Side-chain swaps in a minibinder directed at small ribosomal subunit protein uS4

Target, small ribosomal subunit protein uS4: MQLMAKQKLKGYYGNISEKQFRRYYQEAVRRKGDTSENLINLLERRLDAVIYRMKFAITPFAARQFINHGHVLVNGRKMNIPSYLVKDGDVIEIREKSKQLAIVLDATQTNERDVPEYMEVDHRQMKGTFIRGPKFSDVPYPVQMEPNLVVEYYSR

Starting binder, 92 residues: SLLERLKQLALDQELEVIAELNQLADEMESSLSSSERRQLKAAFKAVKDEDGDIDYDDIAALDNLFTTLISVGPDNVEEKMAEIIEKVAARQ

In silico complex, binder last:
């Protein structure tokens, strides 16, 4: 079901609004290459998704709030836009004076998930590097995602 | 105009420009009055949706952000904004 595939993918990334999600689809179509791979790449480059993947927050929604409150640095500068699209080589870190450090520590200690190969993290420094945009097959989804059905949903 | 040039860029480039403009605003904050700081913060908030994400379709809010930066910034701020846009545009 195309609608169910869309809602599942949106839900995984913290219930991104339909307006914003449709914009990712439009940009994925505009870019060269496979639209479904481009869509996944755009979603995984969201700063809130990256913070979650680096295990600095327990959910993408928690990551979004953390970013909105100014606790995150990108290349040493404060970044408070959760949808900022992280570039290859960007260095992501948590500000040392964050009042929510205990929440970050809880996220880093979970054994339910590992940091994926397309990122590197030093949890002692609360600092990580985004190495490259992933292919769909590289993303450690807990359930089967069907980005091709999402593309079909919007193309109709 | 600078806004017209911005809207010609790819999505990730538009985001990068807005992020760089936010950094420019942070750098000049100490030289602004309390009223000017409030105006600028309000302008950046207005280009965001309820989740903190940039609303790319709200051209009026984007225009207001550019106008506010030019209004409250130092004499060379528009030049710096143009430099940011072209630097980002040159990246692939």
């Amino acid at each position: 079901m195309q609608l169910m595939a869309k809602q599942k993918l949106k839900g995984y990334y913290g219930n991104i609004s339909e307006k914003q999600f449709r914009r990712y689809y439009q940009e994925a179509v505009r870019r060269k290459g496979d639209t479904s791979e481009n869509l996944i790449n755009l979603l995984e480059r969201r700063l809130d998704a990256v913070i979650y993947r680096m295990k600095f927050a327990i959910t993408p929604f928690a990551a979004r709030q953390f970013i909105n409150h100014g606790h995150v640095l990108v290349n040493g500068r404060k970044m408070n836009i959760p949808s900022y699209l992280v570039k290859d080589g960007d260095v992501i870190e948590i500000r040392e004076k964050s009042k929510q450090l205990a929440i970050v520590l809880d996220a880093t200690q979970t054994n339910e998930r590992d940091v994926p190969e397309y990122m590197e993290v030093d949890h002692r420094q609360m600092k990580g590097t985004f190495i490259r945009g992933p292919k769909f097959s590289d993303v450690p989804y807990p359930v089967q995602m069907e980005p091709n059905l999402v593309v079909e949903y919007y193309s109709r | 105009s600078l806004l017209e040039r911005l809207k010609q860029l790819a999505l990730d480039q538009e985001l990068e420009v807005i992020a760089e403009l936010n950094q420019l605003a942070d750098e000049m904050e100490s030289s602004l009055s309390s009223s000017e700081r409030r105006q600028l913060k309000a302008a950046f908030k207005a280009v965001k949706d309820e989740d903190g994400d940039i609303d790319y379709d709200d051209i009026a809010a984007l225009d207001n952000l550019f106008t506010t930066l030019i209004s409250v910034g130092p004499d060379n701020v528009e030049e710096k904004m143009a430099e940011i846009i072209e630097k980002v545009a040159a990246r692939q």

The site on the target was rich in positive charge. Its helices contributed Lys19, Gln20, Arg23, Tyr24, Glu27, Arg64 and Asn68, and its loops contributed Arg31, Arg46 and the stretch from Arg77 to Lys87, which included the nonpolar surfaces of Met79, Ile81, Tyr84 and Leu85. The starting binder met this site mainly through its second helix and the loop residues from Lys48 to Asp57.

All structures and binding outcomes described here were computed, not measured. Each variant was made from, and compared with, the best design up to that point, called the parent.

(1) A19L enlarged binder Ala19, which lay in the second helix against target Met79 and Tyr84. With the binder modified in this way, its predicted affinity fell. No reliable binding pose emerged, so the contacts of the leucine could not be assigned. The space between the helix and these two target residues may have suited a methyl group but little more.

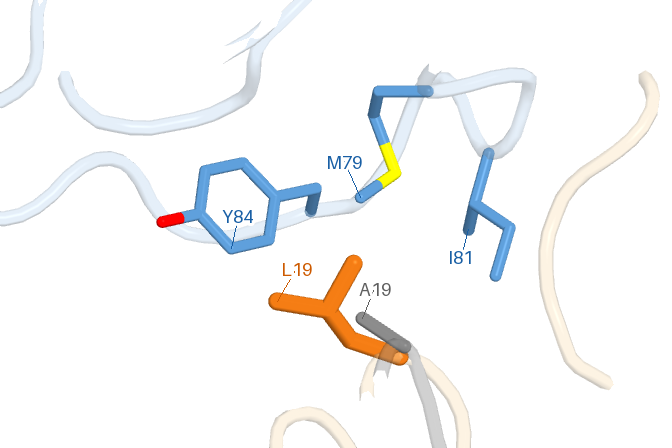
The A19L swap beside target Met79, Ile81 and Tyr84, with the old side chain in gray, the new one in orange and target residues in blue. These views use one predicted model apiece and draw its polar contacts as dashes; the text follows the consensus of the predictions, so the two can differ.

(2) D57R reversed the charge of Asp57, a binder loop residue that rested on target Lys19 and formed a salt bridge with target Arg23. Compared with the parent, the swap was predicted to reduce affinity. The variant could not be placed on the target with confidence. An arginine facing two basic side chains probably turned attraction into repulsion.

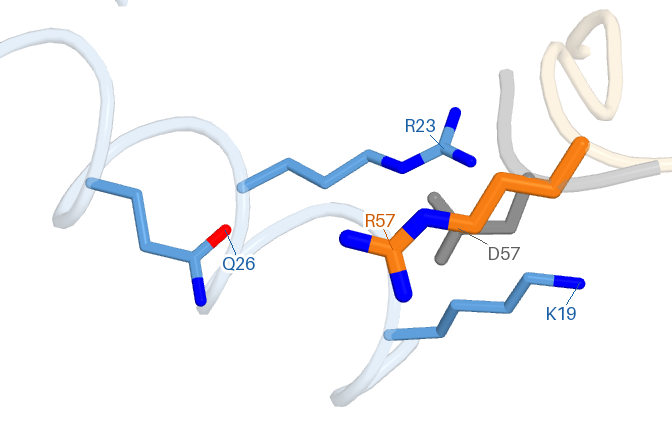
The D57R swap with target Lys19, Arg23 and Gln26.

(3) E20D shortened Glu20 in the binder's second helix, which formed a salt bridge with target Arg77. Introduced into the parent, it produced a loss in modelled binding. The pose was too uncertain for contacts to explain the result. Since the charge was unchanged, the cost may have come from aspartate's weaker tendency to form a helix at this point in the interface.

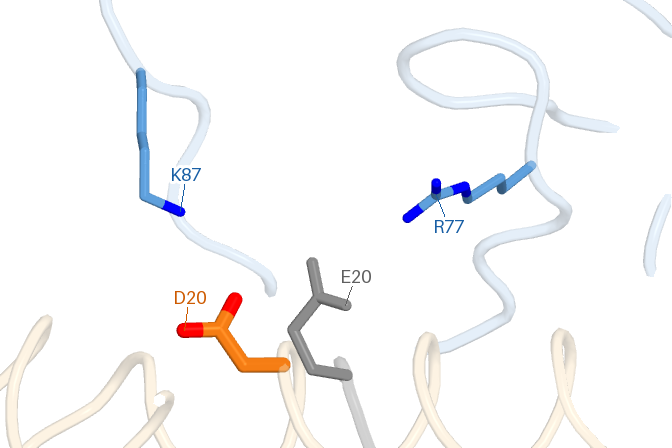
The E20D swap with target Arg77 and Lys87.

(4) Y56L replaced the aromatic ring of binder Tyr56, a loop residue lying against target Arg23, with an aliphatic side chain. For this variant, binding was expected to increase relative to the parent. Leu56 kept the contact with Arg23, and binder Glu14 gained a salt bridge to the same arginine. Leucine may have covered the arginine's hydrocarbon portion while leaving its charged tip more accessible. Y56L was carried forward.

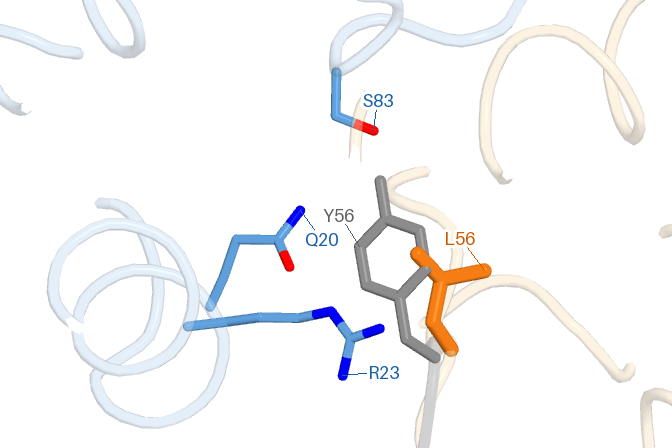
The Y56L swap with target Gln20, Arg23 and Ser83.

(5) D53Y removed the carboxylate of Asp53 in the binder loop, which paired with target Arg46, touched target Ser83 and hydrogen-bonded to its backbone. When the binder carried this swap, its computed affinity fell. Tyr53 lay against target Ile16, Gln20, Arg46 and Arg64 and hydrogen-bonded to Arg64, while the backbone of binder Ile54 gained a hydrogen bond to target Gln20. This wider contact apparently did not repay the loss of the salt bridge and the bond to Ser83.

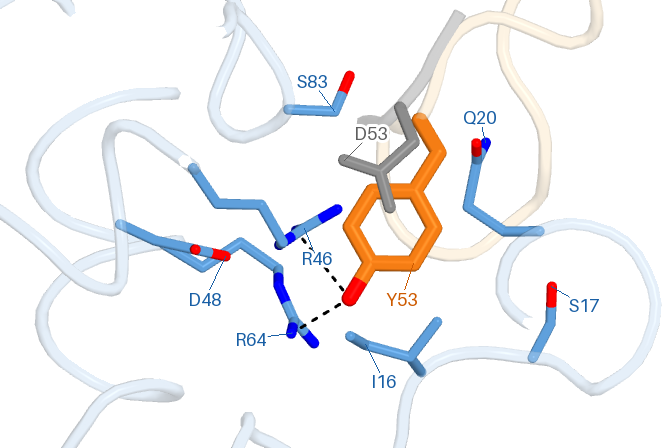
The D53Y swap among target residues including Ile16, Gln20, Arg46, Arg64 and Ser83.

(6) D53F put a wholly nonpolar ring in place of the same binder aspartate, the partner of target Arg46 and Ser83. It was predicted to reduce affinity compared with the parent. Phe53 settled against target Gln20, Arg23, Tyr24 and Ser83, and the backbone of binder Asp51 lost its hydrogen bond to target Asn68. Both aromatic swaps gave up the same polar interactions, suggesting that the position favored a compact acid over added surface.

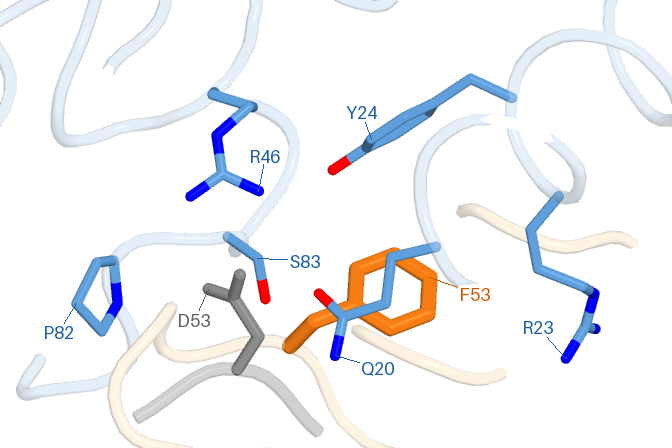
The D53F swap among target residues including Gln20, Arg23, Tyr24, Arg46 and Ser83.

(7) D12Y altered Asp12 in the binder's second helix, which formed a salt bridge with target Arg31 and touched target Leu85, but also lay near the like charge of target Glu27. Placed in the parent, the swap produced a predicted loss in binding. Tyr12 retained only the Leu85 contact. The attraction to Arg31 was probably worth more than any relief from Glu27.

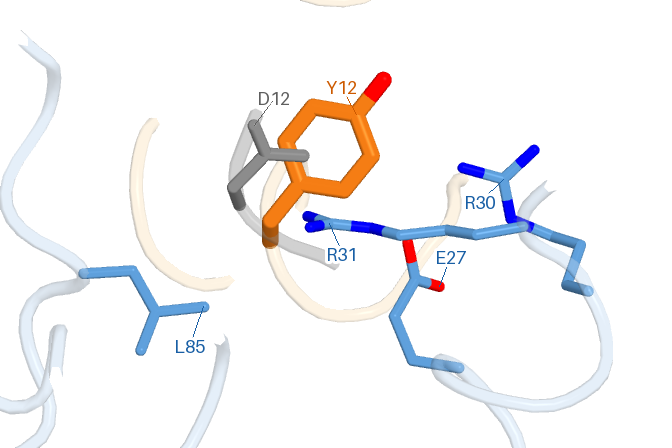
The D12Y swap with target Glu27, Arg30, Arg31 and Leu85.

(8) L56V trimmed binder Leu56, the loop residue resting on target Arg23. Binding of this variant was expected to decrease relative to the parent. Val56 still touched Arg23, but binder Asp53 now lay near the like charge of target Asp48, and the backbone of binder Ile54 hydrogen-bonded to target Ser83. The shorter, β-branched side chain may have reseated the loop unfavorably. With leucine ahead of both tyrosine and valine, smaller was not simply better here.

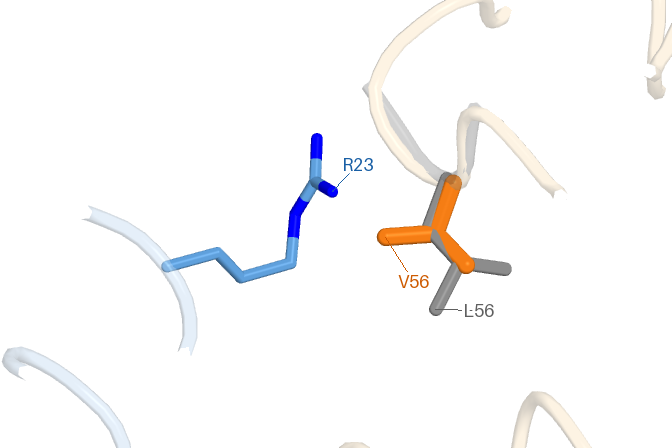
The L56V swap with target Arg23.

(9) D12N exchanged binder Asp12, which bridged to target Arg31 beside target Glu27 and Leu85, for a neutral amide of similar size. With this modification, the binder's predicted affinity fell. Asn12 touched target Tyr84 and Leu85 and hydrogen-bonded to the Leu85 backbone, but the Arg31 bridge was gone. Binder Glu14 also lost its bridge to target Arg23, and binder Leu15 its contact with Leu85. Taken with D12Y, this pointed to the charge at position 12 as the useful feature.

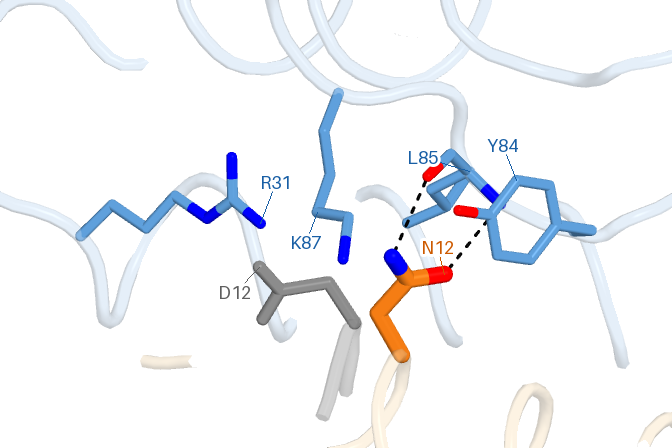
The D12N swap with target Arg31, Tyr84, Leu85 and Lys87.

(10) D55Y replaced Asp55, a binder loop residue joined to target Lys19 by a salt bridge. Set against the parent, it was predicted to reduce affinity. Tyr55 only grazed Lys19, and packing was lost between binder Glu16 and target Lys87 and between binder Ala19 and target Tyr84. The ring seemed to offer little in return for the ion pair it removed.

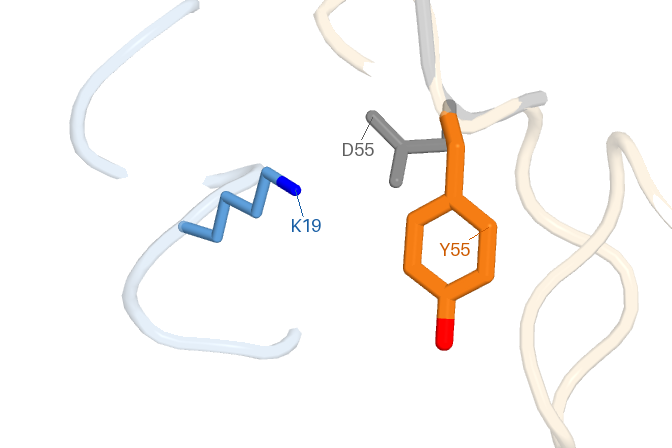
The D55Y swap with target Lys19.

(11) E20Q neutralized binder Glu20, the helical partner of target Arg77, while keeping its length. Introduced into the parent, it produced essentially no net change in computed binding. Gln20 made no persistent target contact, and binder Glu16 traded its packing on target Lys87 for a hydrogen bond to target Tyr84. The Glu20 salt bridge thus appeared dispensable, which argued against its loss as the sole cause of the E20D result. The parent was retained.

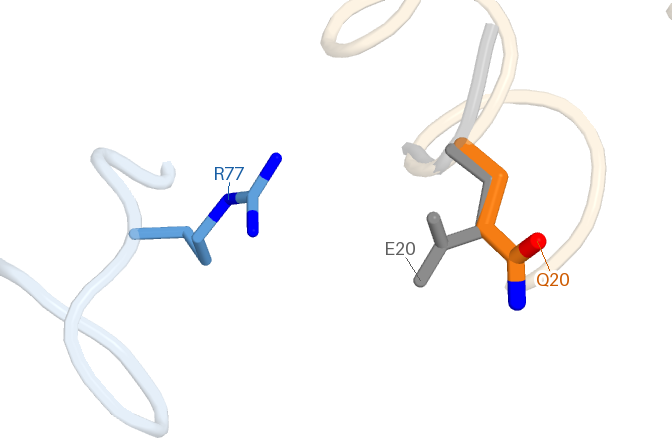
The E20Q swap with target Arg77.

(12) D57E added one methylene group to Asp57 in the binder loop, which was paired with target Arg23. For this variant, binding was expected to stay about level with the parent. Glu57 lay against target Lys19 and Arg23 without the salt bridge. Alongside D57R, this suggested that a charge compatible with the basic patch mattered more than one exact pairing. The swap was not kept.

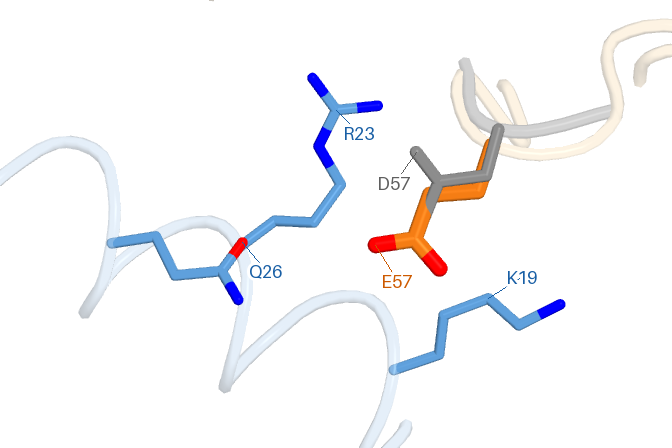
The D57E swap with target Lys19, Arg23 and Gln26.

(13) Q23H changed Gln23 in the binder's second helix, which lay against target Arg77 and hydrogen-bonded both to it and to the backbone of target Lys78. With the binder so modified, its predicted affinity rose. His23 kept all these interactions, while the backbone of binder Ile54 gained a hydrogen bond to target Gln20 and binder Glu16 lost its packing on target Lys87. The local contacts did not explain the gain, although the less flexible histidine may have been easier to hold in place. Q23H joined Y56L in the parent.

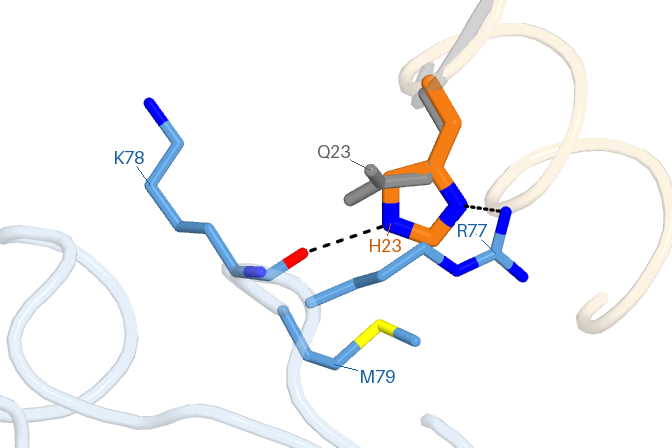
The Q23H swap with target Arg77, Lys78 and Met79.

(14) L11R placed a positive charge at binder Leu11, which nestled from the second helix among target Arg23, Tyr24, Glu27 and Leu85. Compared with the parent, it was predicted to reduce affinity sharply. Arg11 touched only Arg23, bringing like charges together. Binder Leu15 also left target Leu85, and binder Ile54 lost its bond to target Gln20. The swap probably both dismantled a hydrophobic anchor and added repulsion.

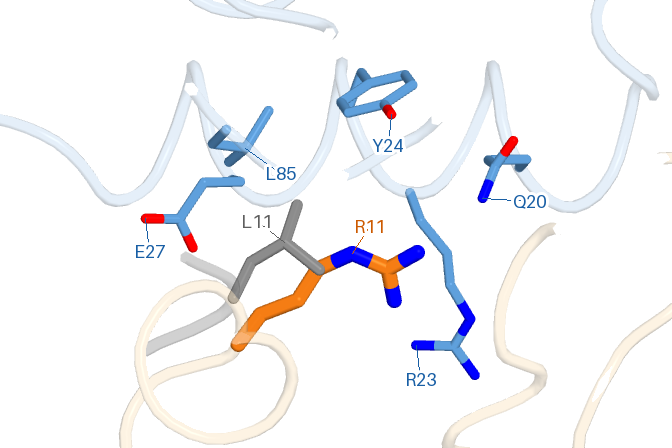
The L11R swap with target Gln20, Arg23, Tyr24, Glu27 and Leu85.

(15) E27D shortened the binder's own Glu27, a second-helix residue with no lasting target contact. Introduced into the parent, it produced a gain in modelled binding. Asp27 formed a salt bridge with target Arg77 as binder Glu20 lost its own, and the hydrogen bond from binder His23 to Arg77 gave way to one from its backbone. Binder Glu16 again rested on target Lys87. The shorter acid may have held Arg77 in a more favorable position. E27D was carried forward with Y56L and Q23H.

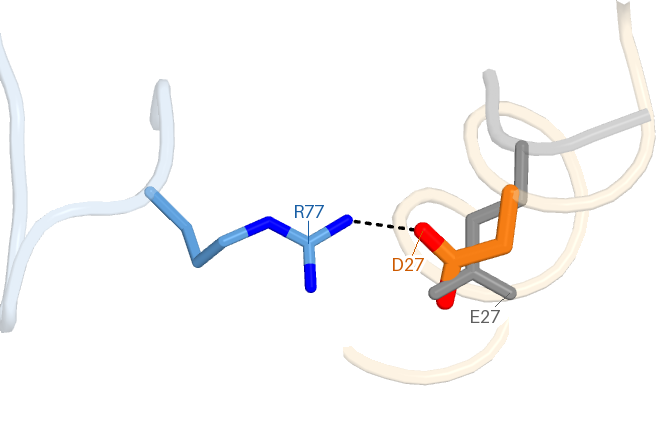
The binder's E27D swap with target Arg77.

(16) A19K put a long, basic side chain at binder Ala19, which still lay against target Met79 and Tyr84. Binding of this variant was expected to decrease greatly relative to the parent. Lys19 of the binder touched the same two residues, while binder Glu16 gave up its packing on target Lys87 and hydrogen-bonded to Tyr84. As with A19L, bulk was a likely cause, perhaps compounded by placing a positive charge on a nonpolar patch in basic surroundings.

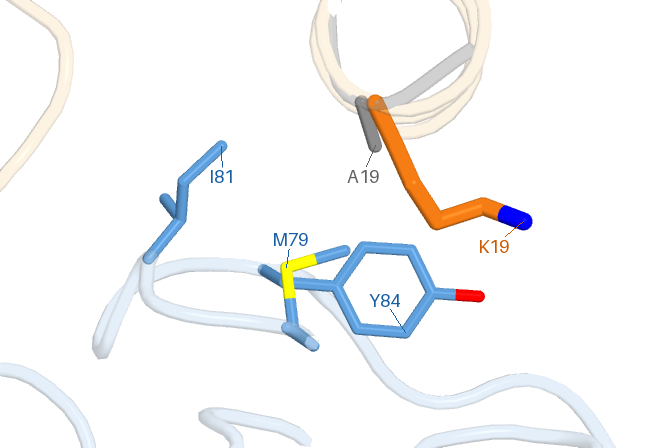
The A19K swap with target Met79, Ile81 and Tyr84.

(17) G52V added a branched side chain to Gly52, a binder loop residue that lightly brushed target Asn68, Asn80, Ile81 and Pro82. With this change, the binder's computed affinity fell steeply. The binder shifted on the target, Val52 found no stable contact, and the backbone bond from binder His23 to target Arg77 disappeared. Glycine probably allowed a close approach, or a backbone turn, that valine could not reproduce.

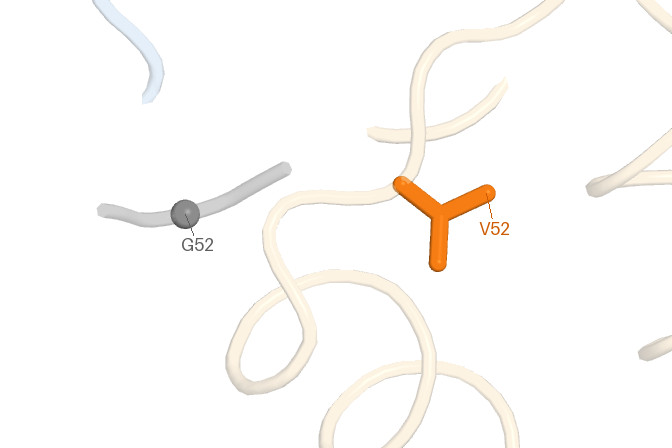
The G52V swap, with the parent binder laid onto the variant's pose and no target residue near enough to be drawn.

(18) E16L made a nonpolar residue of Glu16 in the binder's second helix, which lay along target Lys87 and formed a salt bridge with it. Relative to the parent, the swap was predicted to reduce affinity. Leu16 made only glancing contact with target Tyr84 and Lys87, so the ion pair was apparently lost without useful packing in exchange.

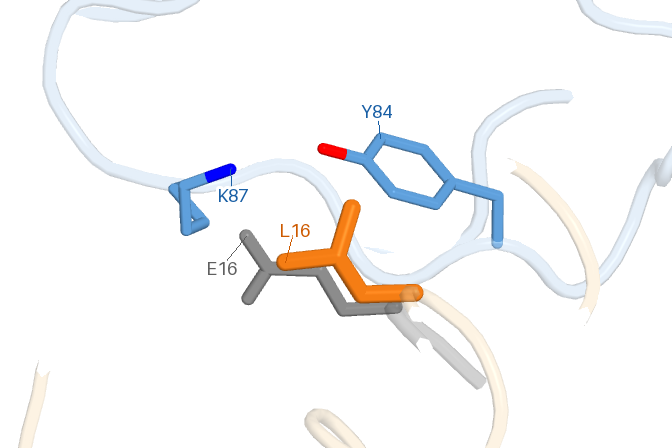
The E16L swap with target Tyr84 and Lys87.

The best design overall was variant 15, which combined Q23H, E27D and Y56L. It was predicted to bind far better than the starting design, and its interface was modelled with confidence.

Final binder: SLLERLKQLALDQELEVIAELNHLADDMESSLSSSERRQLKAAFKAVKDEDGDIDLDDIAALDNLFTTLISVGPDNVEEKMAEIIEKVAARQ

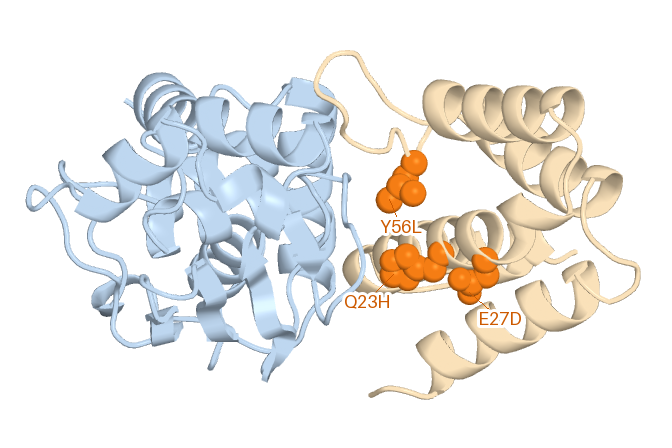
The final complex, with the target in pale blue, the binder in pale orange and the side chains that differ from the start as orange spheres.

Against this target, the predictions favored a closely fitted nonpolar center surrounded by acids. On the binder's second helix, that meant leucines at positions 11 and 15 against target Leu85, and a small residue at 19 against target Met79 and Tyr84. Acids were favored at binder positions 12, 16, 53 and 55, facing target Arg31, Lys87, Arg46 and Lys19 respectively. Near target Arg77, the preferred binder residues were His23 and Asp27, while position 20 accepted glutamate or glutamine. In the binder loop, the models favored glycine at 52, leucine at 56 over tyrosine or valine, and either acid at 57. They disfavored aromatic or other neutral replacements for the acids at 12, 16, 53 and 55, aspartate at 20 and arginine at 57. The largest predicted losses came from basic residues at the nonpolar positions 11 and 19 and from valine in place of Gly52.